Student: An isoleucine on a strand, in a neighbourhood rich in acidic side chains, marks this site on an isochorismatase-like domain-containing protein from Nocardioidaceae. The target's sequence is: MTYAVQALLIVDMQVDYFNDSELERCRDDLVAACNTLAARASAAGALVIEVRTEHTRDRSTWALNMRDDDSGMVIEGTTGAEPVAGLHTDEAITVIKTRDSAFFRTELEDLLAAHGIETIALTGVSTESCIATTAADPYARDLRVVLVDEAVASVDPGLNRRTQEQLEKQYRQPTVRLDDVTFTAPGEQLTA

The starting minibinder, 64 residues long, is: MRFLIRRIRKLIRQFARFLRMYRRAAENGDEEQARPLLPILIAVARRIRRYIRRFIRAIRRRRR

Tutor: Every structure and binding outcome we discuss is computed, not measured. Each mutant is compared with the baseline, the best design up to that point.

Student: True or false: F3I/P36R/Y51W would boost the binder's predicted affinity.

Tutor: True, predicted affinity goes up. The starting design has no dependable placement on the target, but this mutant does. Ile3, on the binder's first helix, rests against target Glu82. On the second helix, Arg36 lies against target Ala113 and Ala114, while Trp51 only grazes target Glu54 and Gly77. No single edit can take the credit, and all three enter the baseline.

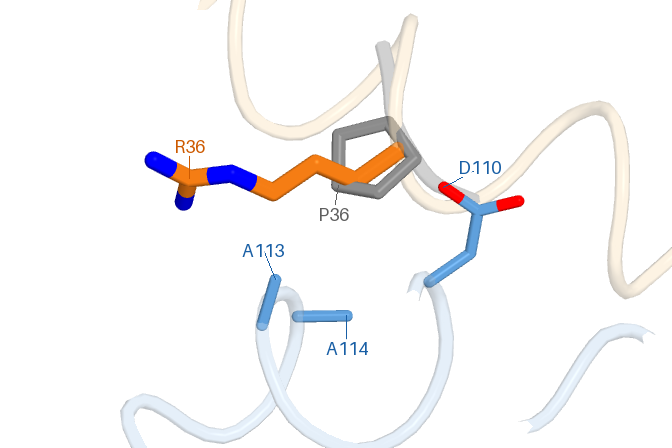
P36R beside target Asp110, Ala113 and Ala114, with the old side chain gray, the new one orange and target residues blue. Dashes in these pictures mark polar contacts in a single prediction; the text follows the consensus of the predictions, so the two can differ.

Student: Does the K10R/Q33L mutant hold on more tightly in the model?

Tutor: Seemingly not; its modelled grip loosens greatly, leaving no reliable placement. Binder Lys10 forms a salt bridge with target Glu50 and hydrogen bonds to Thr94 and the backbone of Thr89 and Ala92, near the target's positive Arg52. Bulkier arginine may fit poorly there. Leucine also cannot reproduce binder Gln33's side-chain hydrogen bond to the backbone of target Ala114. Either edit could be responsible.

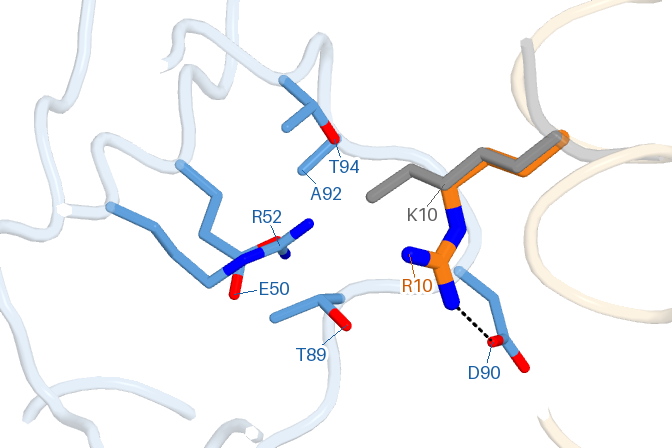
K10R among target Glu50, Arg52, Thr89, Ala92 and Thr94.

Student: Is W51Y expected to strengthen the binder's hold?

Tutor: No, predicted binding stays roughly where it was. Tryptophan brushes target Glu54 and Gly77, whereas tyrosine hydrogen bonds to Glu54. That bond apparently adds little by itself, so the baseline keeps Trp51.

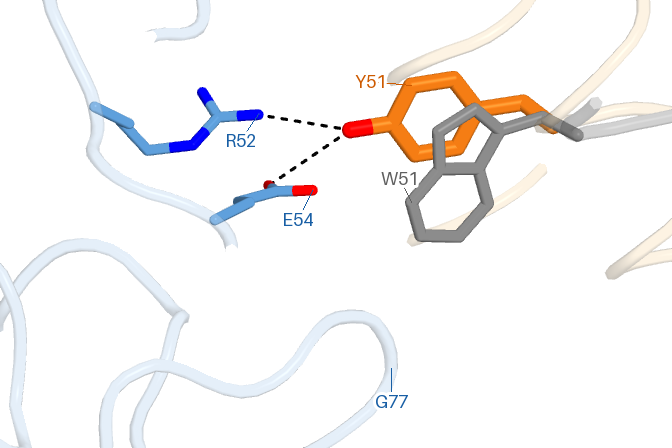
W51Y near target Arg52, Glu54 and Gly77.

Student: Would R13E be predicted to bind better or worse than the baseline?

Tutor: Far worse, with no convincing docking predicted. Binder Arg13 only skims target Asp90, so its contacts hardly explain the drop. Reversing its charge may create repulsion from that aspartate and the wider acidic surface.

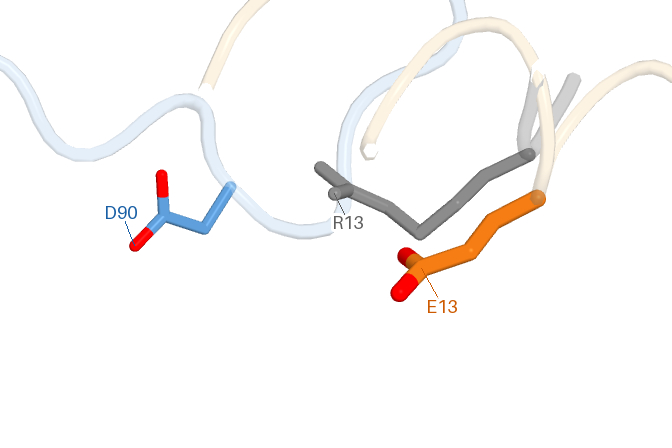
R13E next to target Asp90.

Student: Would R7K/R36V/L37M be preferred for engaging the target?

Tutor: No, the baseline is predicted to bind much better, and the mutant's placement is uncertain. Binder Arg7 pairs with target Glu54 and Glu82, despite target Arg52 nearby. Binder Arg36 covers target Ala113 and Ala114, and binder Leu37 also meets Ala114. Lysine may span the two acids less well, and valine lacks arginine's reach, but the three effects cannot be separated.

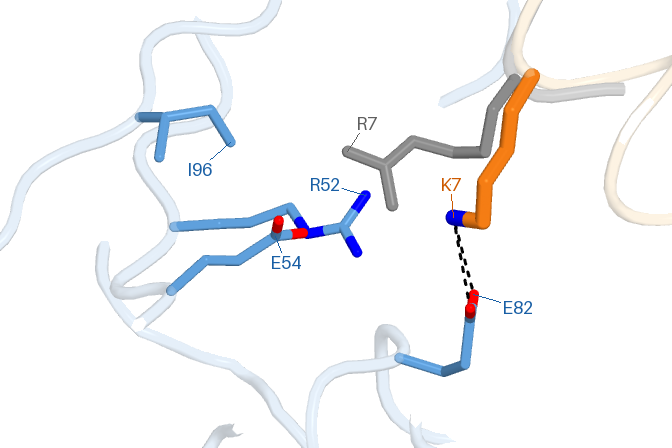
R7K with target Arg52, Glu54, Glu82 and Ile96.

Student: True or false: W51Y/R54L would raise the computed affinity.

Tutor: True, computed affinity rises sharply, and both edits join the baseline. Binder Tyr51 replaces tryptophan's glancing contact with a hydrogen bond to target Glu54 and packing against Glu54 and Ile96. Binder Leu54 still leans on target Glu76, though arginine's salt bridge to it is gone.

Since W51Y alone changes little, R54L seems to matter, either itself or together with tyrosine. Perhaps it lets the ring settle closer. The contacts don't fully explain the gain, especially as binder Arg57 now approaches the target's own Arg57, a like charge.

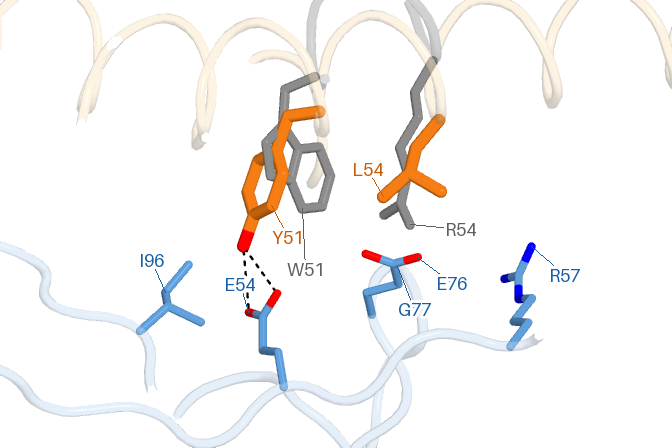
W51Y/R54L with target Glu54, Arg57, Glu76 and Ile96.

Student: Is Q14R/L37F/L54V modelled as gripping more tightly?

Tutor: Seemingly not; its predicted hold is much looser, with no settled position. Binder Gln14 sits against target Ile93 and hydrogen bonds to the backbone of Thr94, on a strand. Binder Leu37 and Leu54 touch target Ala114 and Glu76 respectively. A longer arginine, a bulkier phenylalanine or a shorter valine could each spoil that fit.

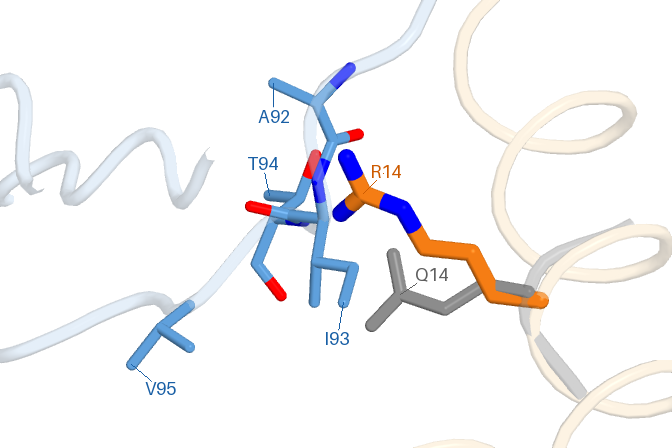
Q14R laid onto the baseline's pose, near target Ala92, Ile93, Thr94 and Val95.

Student: Does R47A strengthen the predicted hold?

Tutor: No, computed binding gets far weaker, and no trustworthy pose remains. Arg47, on the binder's second helix, lies along target Ile96 and forms a salt bridge with Glu107. Alanine offers neither the length nor the charge. As a lone edit, it points directly to this arginine's importance.

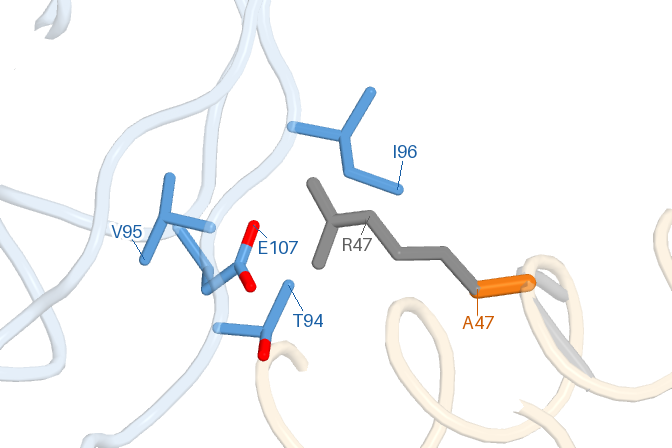
R47A overlaid on the baseline's pose, with target Thr94, Val95, Ile96 and Glu107.

Student: Should we expect L4I/L11R/R17K to bind better or worse?

Tutor: Much worse, according to the prediction, which cannot place it securely. All three original residues, on the binder's first helix, make faint contacts: Leu4 with target Gly77, Leu11 with target Thr94, and Arg17 with target Leu47, Ile93 and His115. These explain little. A charge replacing Leu11 might disturb the binder's own packing, but that is conjecture.

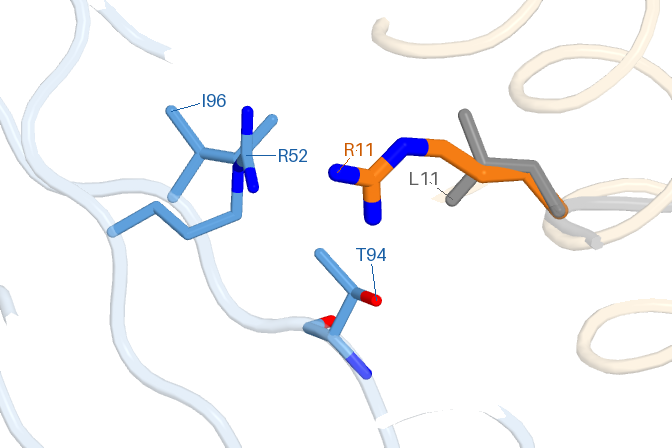
L11R placed on the baseline's pose, near target Arg52, Thr94 and Ile96.

Student: Would K10T be favored over the baseline?

Tutor: No, the baseline has far better predicted binding, and the mutant finds no clear seat. Threonine is uncharged and probably too short to replace lysine's links to target Glu50, Thr94 and the backbone of Thr89 and Ala92. This isolates binder Lys10, whose amino group seems well suited to that cluster of oxygens.

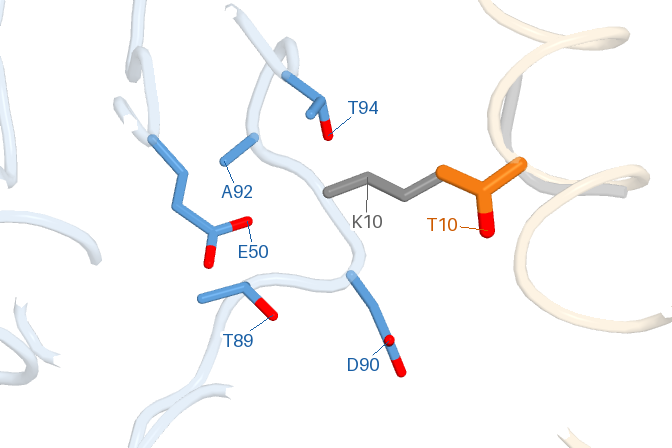
K10T on the baseline's pose, among target Glu50, Thr89, Asp90, Ala92 and Thr94.

Student: True or false: R47S/R57N would boost modelled affinity.

Tutor: False; modelled affinity falls steeply and the docking becomes unreliable. Asparagine removes the like-charge pairing between binder Arg57 and target Arg57, which might seem helpful. But serine, like alanine, probably cannot stand in for binder Arg47 against target Ile96 and Glu107. That loss could suffice.

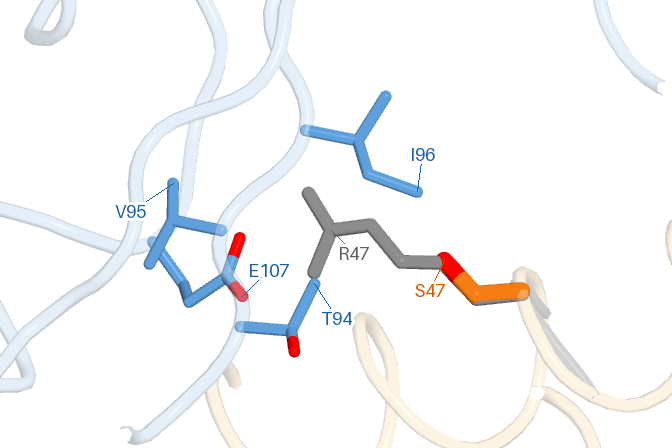
R47S superimposed on the baseline's pose, with target Ile96 and Glu107.

Student: Does L4F/R17K hold on more tightly in the prediction?

Tutor: Seemingly not; its computed grip slackens greatly and the binder shifts. Binder Leu4 loses its light touch on target Gly77, and Lys17 keeps none of arginine's faint contacts around target Ile93. Elsewhere, binder Arg7 loses its salt bridge to target Glu82, and binder Ile40 leaves target Glu107. R17K appears in two poor mutants, but never alone, so blame stays uncertain.

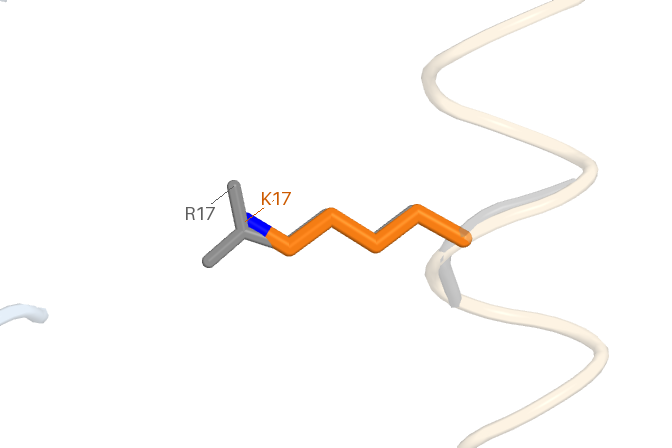
R17K with the old binder laid onto the new pose and no target residue close enough to draw.

Student: Is Q33E/R50N/R61Q computed to strengthen binding?

Tutor: No, predicted binding is much weaker, without a dependable pose. Binder Gln33 hydrogen bonds to the backbone of target Ala114, and glutamate cannot donate such a bond. Asparagine gives up binder Arg50's salt bridge with target Glu76. Binder Arg61 has no lasting target contact, making the other two edits likelier causes.

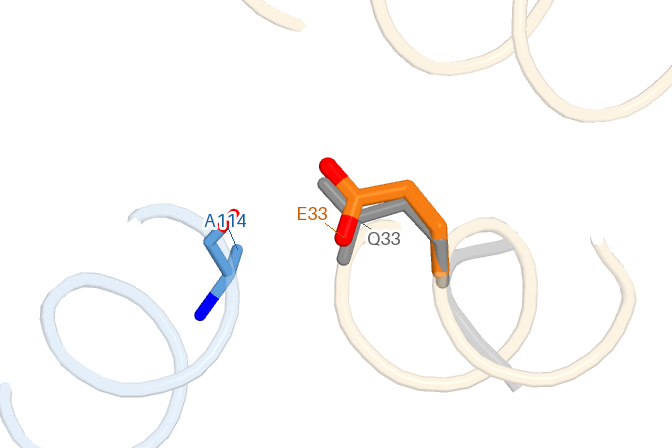
Q33E set onto the baseline's pose, beside target Ala114.

Student: Would D30R bind better or worse in the model?

Tutor: Better than the baseline, by prediction, so it is carried forward. Position 30 sits in the binder's loop, and neither side chain steadily touches the target. Elsewhere, binder Met21 gains contact with target Ala114, and binder Arg36 gains packing and a salt bridge with target Asp110, while binder Ile40 loses target Glu107. The effect looks indirect, perhaps because a more positive binder suits this acidic site.

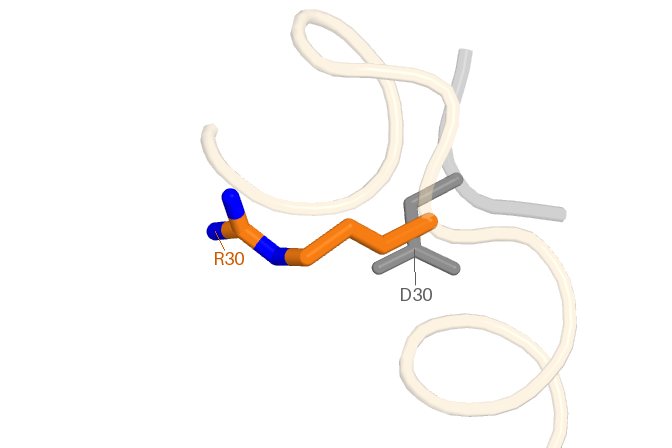
D30R, with no target residue near enough to be shown.

Student: Would I3K/Q14W/R36W be preferred over the baseline?

Tutor: No, the baseline is expected to bind far better, and the mutant cannot be placed with confidence. Lysine at binder position 3 might attract target Glu82, where isoleucine rests. However, bulky tryptophans replace binder Gln14, which bonds to the backbone of target Thr94, and binder Arg36, which pairs with target Asp110. Losing those polar links is a plausible cause, though no edit is isolated.

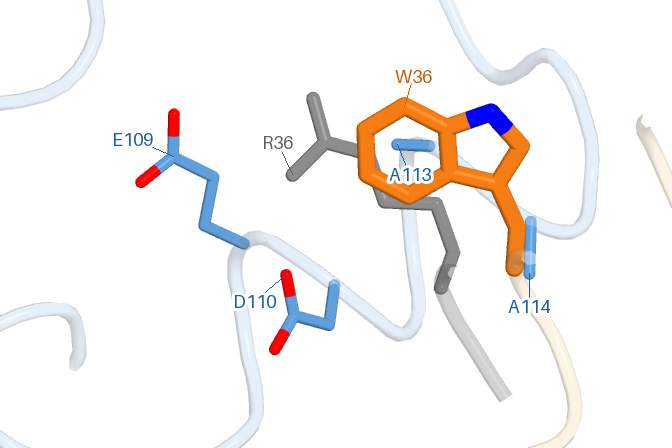
R36W beside target Glu109, Asp110, Ala113 and Ala114.

Student: True or false: L11M/F18K/R47N would increase predicted affinity.

Tutor: False; predicted affinity drops heavily. In the baseline, binder Leu11 grazes target Thr94, binder Phe18 nestles against the target's hydrophobic Ile93 and Leu111, and binder Arg47 lies on target Ile96, now pairing with Glu76. None of the replacements keeps steady contact. The binder shifts, and its Lys10 loses target Glu50, Ala92 and Thr94. Losing Arg47 may be enough, though lysine also seems ill suited to Phe18's greasy patch.

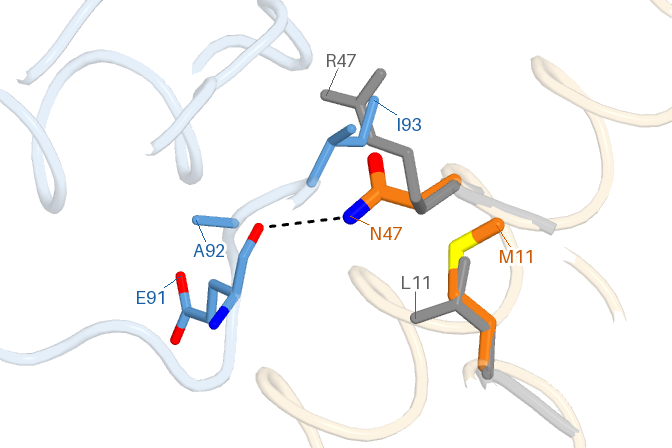
R47N and L11M with the old binder laid onto the new pose, near target Glu91, Ala92 and Ile93.

Student: Which design is best overall?

Tutor: The one carrying F3I/D30R/P36R/R54L, with its original Tyr51 restored. It is predicted to bind far better than the start, with a confidently modelled interface. Its sequence is: MRILIRRIRKLIRQFARFLRMYRRAAENGREEQARRLLPILIAVARRIRRYIRLFIRAIRRRRR

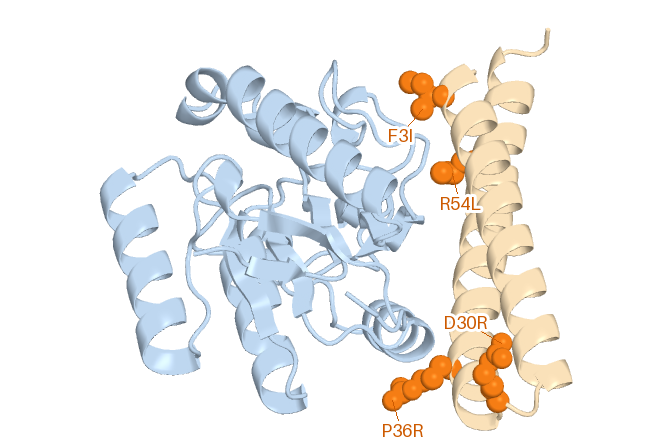
The whole final complex, with the target pale blue, the binder pale orange and side chains that differ from the start as orange spheres.

Student: What does this target want from a binder?

Tutor: The predictions favor long, positive side chains facing its acids. The clearest cases are binder Lys10, at target Glu50 and the nearby backbone, and binder Arg47, across target Ile96 toward a glutamate. Binder Arg6 and Arg7 also pair with target Glu82, binder Arg36 with target Asp110, and binder Arg50 with target Glu76.

Less directly supported are the binder's hydrogen bonders, Gln14, Gln33 and Tyr51, and its hydrophobic residues: Phe18 against target Ile93 and Leu111, and Met21 and Leu37 against target Ala114. Not every acid needs another positive partner, since leucine is favored over arginine at binder position 54 alongside Tyr51.

The predictions argue against shortening the binder's Lys10 or Arg47, placing an acid at its position 13, or replacing several established contacts at once.